The binder covered a short helix on Xenoxin-2, a small protein from the frog Xenopus laevis, together with the strands and loops beside it. The surface mixed exposed hydrophobic side chains with charged ones. All structures and outcomes described here were computed, and none was measured in an assay.

Target sequence: LKCVNLQANGIKMTQECAKEDNKCLTLRSLKKTLKFCASDRICKTMKIMSLPGEKITCCEGNMCNA

The starting binder was a nanobody, numbered here sequentially along its chain: EVQLQESGGGLVQAGGSLRLSCAASGRTSYILSMGWFRQAPGKEREFVAEILRNKPITYYADSVKGRFTISRDNAKNTVYLQMNSLKPEDTAVYYCAALSRSLNIELYWGQGTQVTVSS

In silico complex, binder last:
Amino acid sequence: LKCVNLQANGIKMTQECAKEDNKCLTLRSLKKTLKFCASDRICKTMKIMSLPGEKITCCEGNMCNA
Amino acid sequence: EVQLQESGGGLVQAGGSLRLSCAASGRTSYILSMGWFRQAPGKEREFVAEILRNKPITYYADSVKGRFTISRDNAKNTVYLQMNSLKPEDTAVYYCAALSRSLNIELYWGQGTQVTVSS
């Protein structure tokens, strides 16, 4: 699986995911957007632990978080 | 940066118990959750258990529910995995993991501790 990796400093690249990462994740808030490879577990944990104003989206498929 | 150190692995008879510990050091205030994974020879690493920081929420893989219990001591930045009613199929290297949120989201891993369950 390949996903967009977008870091807090704005660096953007294509990331080849580890085997356990079957999703592409987007974290969006007023201050930043992050994107990275994630497992189902990471997606669940991030949604539960989200801060006020953060939106967590997880999708399946290559580059689906583009 | 977060460093994780596992301990408590070893050899145990089927039906026995072990308690694993994982101490976190470094920038631990950013940790969202800690947990355990395991990898048996020739198999992919699989999720075992997770405990969220500052929430009374735990998750377990179906294969360990009712036998394993994850807990934490926040003062020591340490999580524990109490493993009861151990079976030969629980034989694996057990890894501690920490999910951290600072500027970016990072997943940190320990070096692993071997658990061997003999029949």

On the target's helix, R41 formed a salt bridge with the binder's E50, while I42, T45, M46, I48 and M49 lay against the CDR loops. CDR3 also reached the target's A8, K32, F36, L51 and E54. Each mutant carried two edits to the binder and was compared with the parent, the best design up to that point.

Y to W at position 59, with L to E at position 107, likely made the nanobody a tighter binder. In CDR2, W59 rested on the target's I48 as the tyrosine had. In CDR3, position 107 exchanged hydrophobic contact with the target's I42 for a salt bridge to R41. Either the larger ring or the new charge pair could have helped, and both were carried forward.

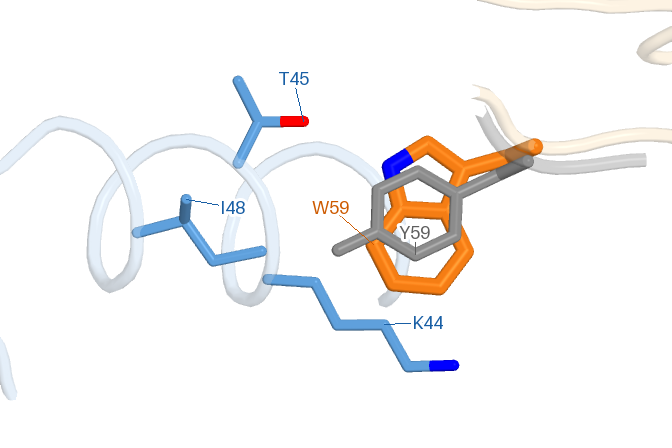
Y to W at position 59 beside K44, T45 and I48, with the old side chain gray, the new one orange and target residues blue. These views use one predicted model apiece and draw its polar contacts as dashes; the text follows the consensus of the predictions, so the two can differ.

Introducing W to Y at position 59 and S to L at position 102 lowered the predicted affinity. The tyrosine lay against the target's K44 instead of I48. In CDR3, L102 only grazed the target's K32, where the serine's backbone had made a hydrogen bond. Either loss could explain the decline.

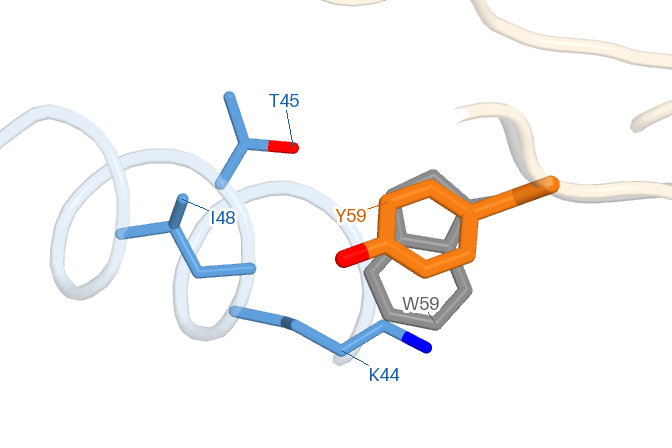
W to Y at position 59, with target K44, T45 and I48.

N to S at position 104 and E to T at position 106 left the modelled hold looser. The binder's N104 had touched the target's Q7 and hydrogen-bonded to the backbone of A8, whereas the shorter serine merely brushed L34. Position 106 made no lasting contact in either form, which pointed to the missing amide as the likelier cause.

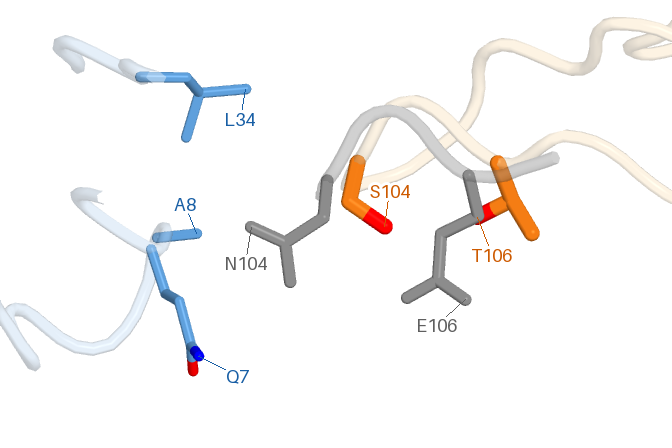
N to S at position 104 and E to T at position 106, with target Q7, A8 and L34.

Given L to I at position 32 and I to V at position 105, the nanobody was expected to bind better. In CDR1, I32 kept the target's M49 but gave up M46, while the smaller V105 in CDR3 still sat against F36 and M46. The contacts offered no clear reason for the gain. This mutant became the parent.

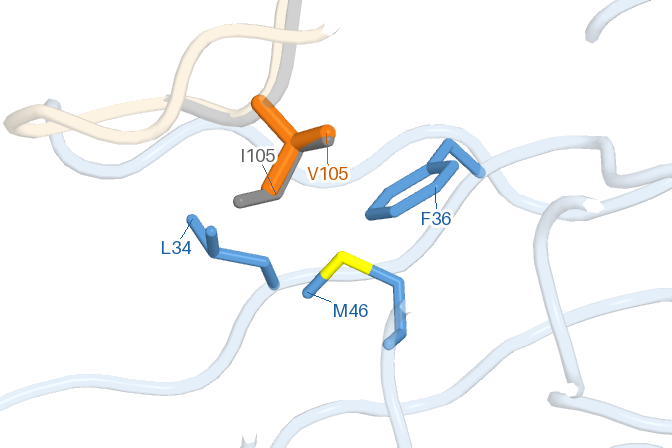
I to V at position 105, with target L34, F36 and M46.

With I to M at position 32 and L to F at position 103 in place, predicted binding fell. The methionine regained the target's M46, and F103 kept the backbone hydrogen bond to K32. The binder's framework E44 lost touch with the target's K19, but nothing at the edited sites explained the result.

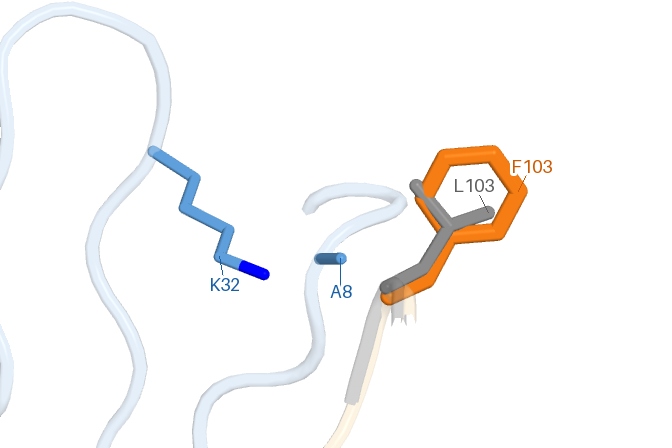
L to F at position 103, with target A8 and K32.

L to I at position 99, with R to Q at position 101, likely made a far looser binder, for which no reliable pose emerged. The parent's L99 had only skimmed the target's helix. Its R101, however, had lain along the target's M46 and L51, hydrogen-bonded to the backbone of M49 and formed a salt bridge with E54. Glutamine, shorter and neutral, could not supply that charge pair.

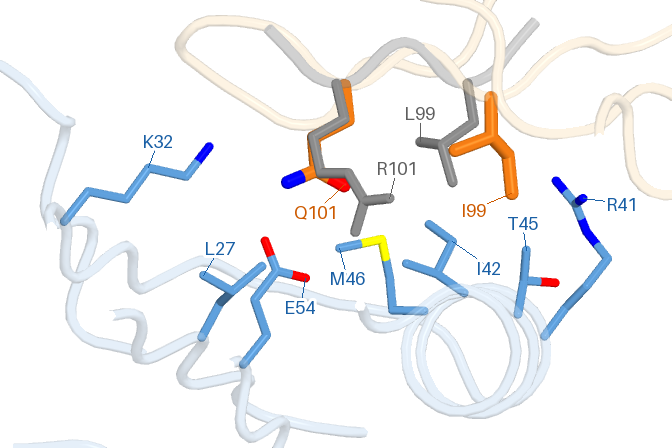
L to I at position 99 and R to Q at position 101, with target residues including T45, M46 and E54.

Introducing I to L at position 32 and N to Y at position 104 sharply lowered the computed affinity and left the pose uncertain. Leucine had been accommodated at position 32 in earlier designs, so suspicion fell on the tyrosine, a bulky ring where a small amide had bonded to the backbone of the target's A8.

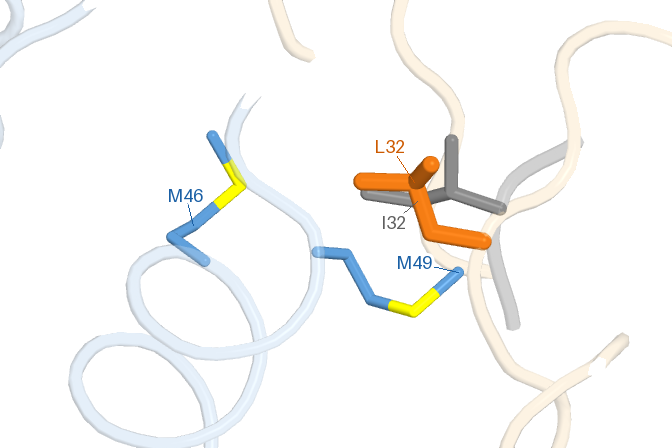
I to L at position 32, with target M46 and M49.

K to L at position 55 and V to K at position 105 left the predicted hold much looser, with no dependable placement. The binder's K55, in CDR2, had lain across the target's I48 and M49. V105 had met the target's F36 and M46, and putting a charge against those nonpolar side chains was plausibly the costlier edit.

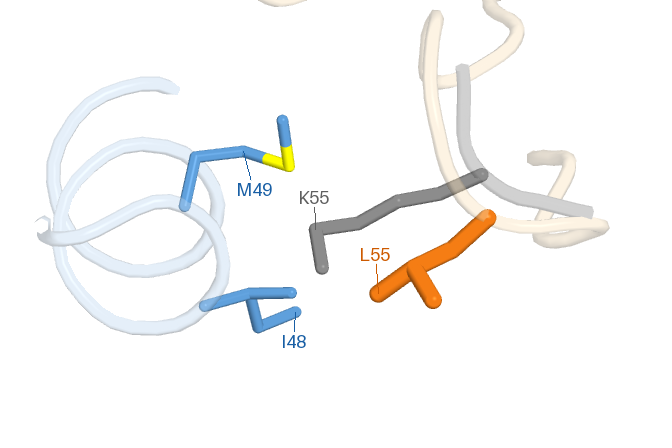
K to L at position 55, with target I48 and M49.

Given S to T at position 33 and R to V at position 101, the nanobody was expected to bind far worse, and its position could not be settled. In CDR1, S33 had hardly reached the target's T45. The greater loss was probably at position 101, where valine had neither the length nor the charge to engage the target's E54.

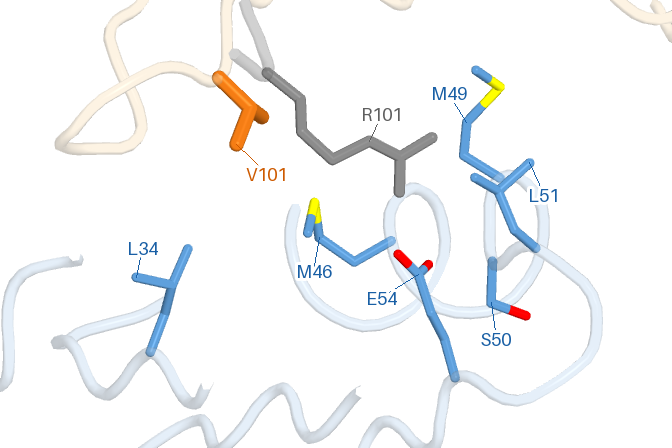
R to V at position 101, with target residues including M46, L51 and E54.

With S to G at position 33 and R to Y at position 53 in place, modelled binding fell. The original residues had faintly touched the target's T45 and M49, respectively, and neither replacement held a contact. The binder's L52 also left T45, and R101 lost its hydrogen bond to M49, suggesting an indirect effect through the shape of the loops.

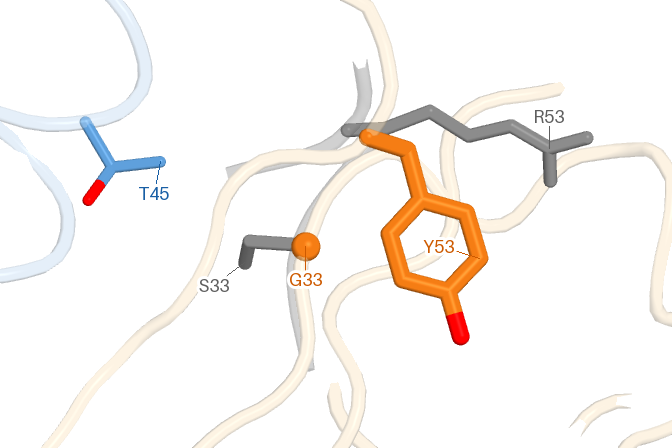
S to G at position 33 and R to Y at position 53, with target T45.

S to K at position 33, with R to S at position 101, likely made a much looser binder, again without a trustworthy pose. Serine could not replace the arginine's reach across the target's M46 and L51 to E54. The lysine may also have crowded the helix near the target's T45.

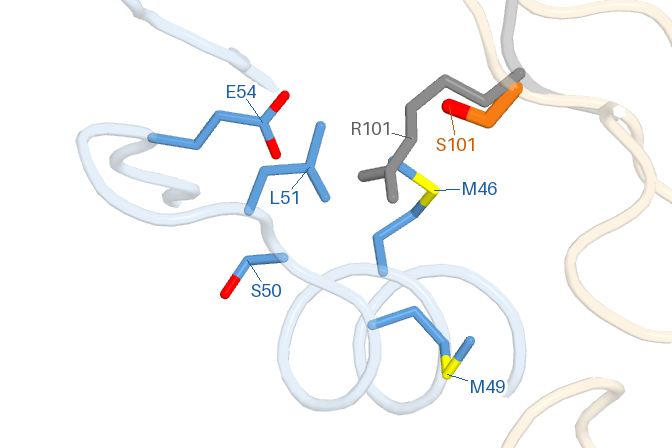
R to S at position 101, laid onto the parent's pose, with target residues including M46, L51 and E54.

Introducing E to N at position 50 and L to D at position 103 raised the predicted affinity. In CDR2, N50 gave up the salt bridge to the target's R41 but hydrogen-bonded to both R41 and T45. A neutral amide may have sufficed because the binder's E107 already paired with R41. D103 kept the backbone bond to the target's K32, whose positive charge may have suited an acid nearby. The binder's I32 and L99 settled onto T45, although R101 lost its hydrogen bond to M49. Both edits passed into the new parent.

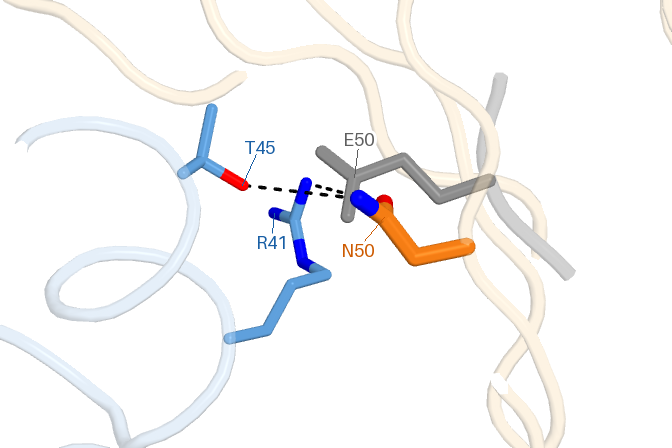
E to N at position 50, with target R41 and T45.

I to L at position 32 and D to P at position 103 left the computed hold far looser. The leucine shifted contact from the target's T45 to M46, and the binder's W59 came away from T45 and I48. Proline preserved the backbone bond to the target's K32, but it removed a charge and may have constrained CDR3 unfavorably.

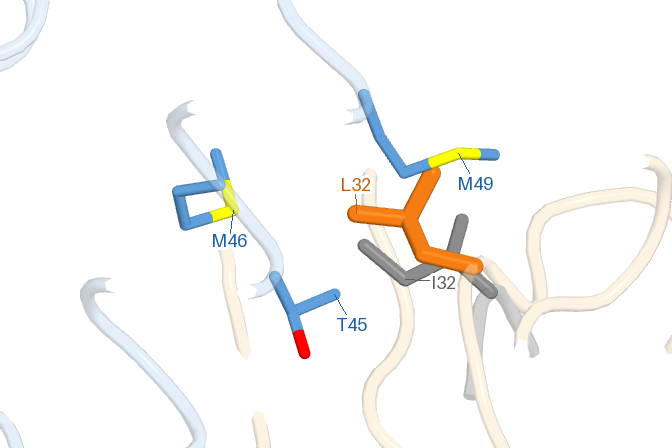
I to L at position 32, with target T45, M46 and M49.

Given L to M at position 52 and R to G at position 101, the nanobody was expected to bind much worse, and no convincing complex formed in the model. The binder's L52 had nestled among the target's T45, I48 and M49, where methionine might have fitted differently. Glycine removed the side chain that paired with the target's E54. Every replacement of R101 had fared this way, though always alongside another edit.

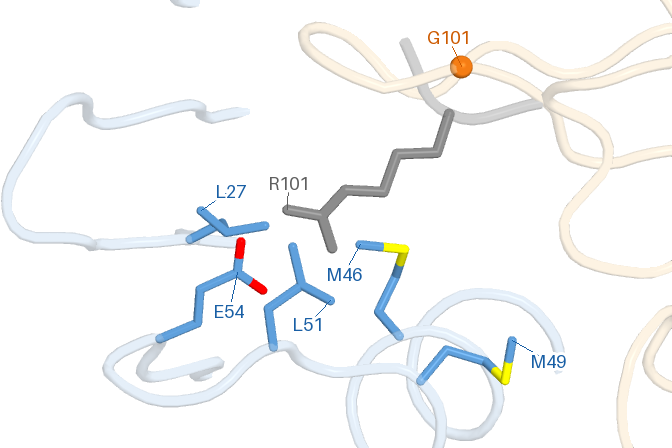
R to G at position 101, laid onto the parent's pose, with target residues including M46, L51 and E54.

With L to R at position 99 and D to S at position 103 in place, predicted binding fell steeply and the pose became unreliable. L99 had rested on the target's I42 and T45, so arginine brought bulk and positive charge to a largely nonpolar spot close to R41. Serine also removed the acid near the target's K32.

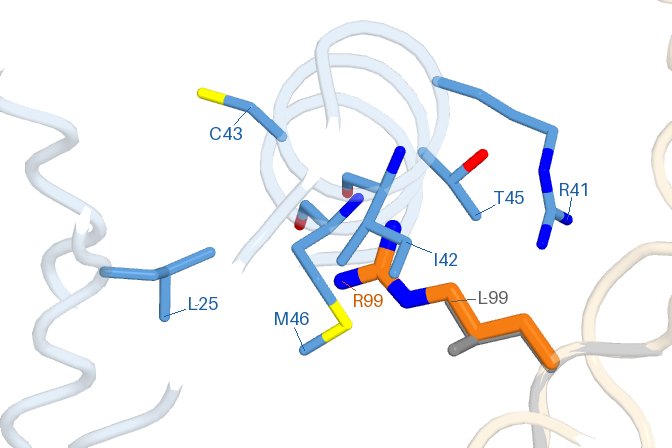
L to R at position 99, laid onto the parent's pose, with target residues including R41, I42 and T45.

A to I at position 97, with N to A at position 104, likely made a far looser binder. At the base of CDR3, either residue at position 97 scarcely touched the target's R41. A104 lost the contacts with the target's Q7 and A8, and the binder's N50 lost its hydrogen bonds to R41 and T45, so the disturbance appeared to spread across the interface.

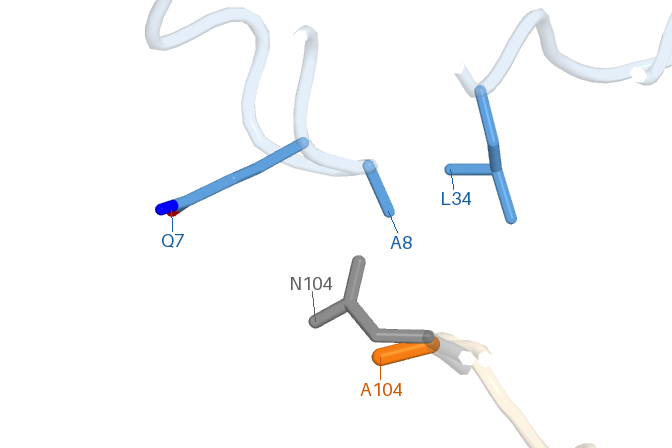
N to A at position 104, with target Q7, A8 and L34.

Introducing N to Y at position 50 and V to T at position 105 greatly lowered the modelled affinity. Y50 still hydrogen-bonded to the target's R41 but no longer to T45, and the binder's W59 lost contact with both, perhaps displaced by the new ring. T105 kept the valine's contacts while placing a hydroxyl against the target's hydrophobic F36 and M46.

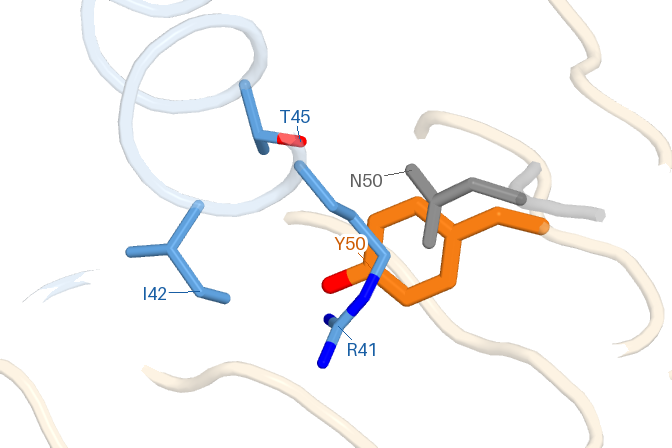
N to Y at position 50, with target R41, I42 and T45.

I to V at position 57 and S to T at position 102 left the predicted hold about as it was. In CDR2, the shorter V57 drew back from the target's I48, while T102 grazed K32 just as the serine had. These peripheral sites seemed to tolerate conservative changes, and the parent was retained.

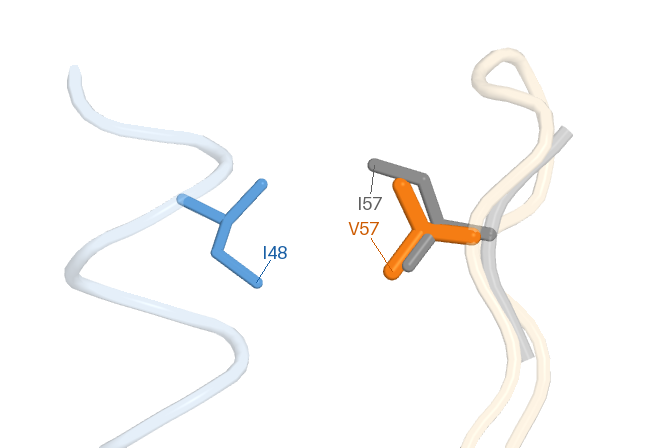
I to V at position 57, with target I48.

Given W to G at position 59 and N to I at position 104, the nanobody was expected to bind far worse, with no credible pose. Glycine removed a ring that had spanned the target's R41, K44, T45 and I48, and isoleucine had no side-chain group that could hydrogen-bond to A8. Either loss might have been enough.

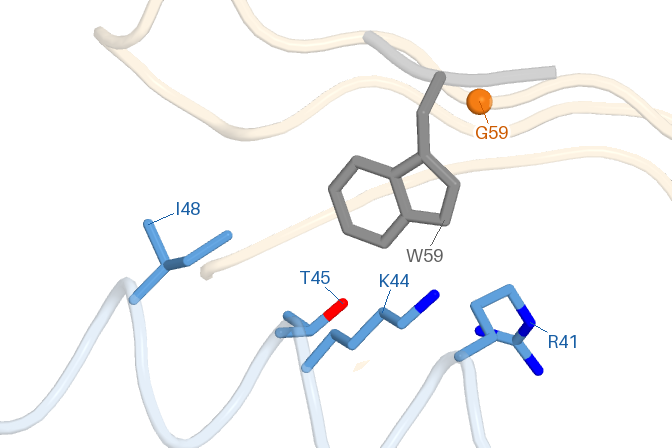
W to G at position 59, with target R41, K44, T45 and I48.

The best design was the mutant that introduced N50 and D103, which also carried I32, W59, V105 and E107. Its interface was modelled with confidence, and it was predicted to bind far better than the starting nanobody.

Final sequence: EVQLQESGGGLVQAGGSLRLSCAASGRTSYIISMGWFRQAPGKEREFVANILRNKPITWYADSVKGRFTISRDNAKNTVYLQMNSLKPEDTAVYYCAALSRSDNVEEYWGQGTQVTVSS

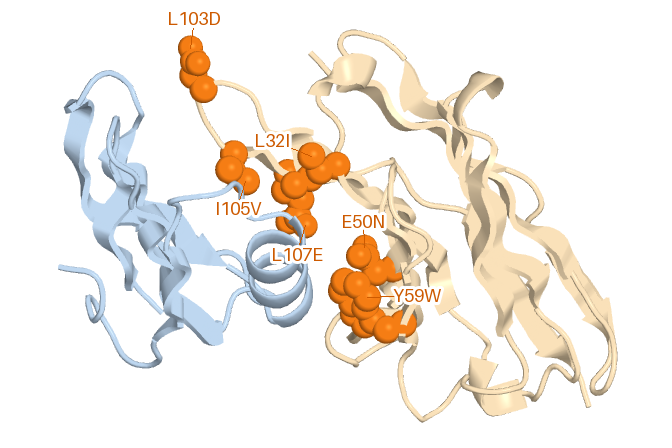
The final complex, with the target pale blue, the binder pale orange and side chains that differ from the start as orange spheres.

Because the edits came in pairs, the preferences of single positions remained inferences. Along the target's helix, the predictions favored a broad aromatic ring at binder position 59 and aliphatic side chains at 32, 52 and 99, together covering I42, T45, I48 and M49. They favored a small hydrophobic residue at 105 against F36 and M46, and an amide at 50 and an acid at 107 around R41. Elsewhere in CDR3, they favored arginine at 101 to reach the target's E54, asparagine at 104 for the backbone of A8, and aspartate at 103 near K32.

The changes to avoid, by the same predictions, were replacing the binder's R101, N104 or W59, putting a polar or charged group at 105, and introducing arginine at 99, tyrosine at 50 or proline at 103.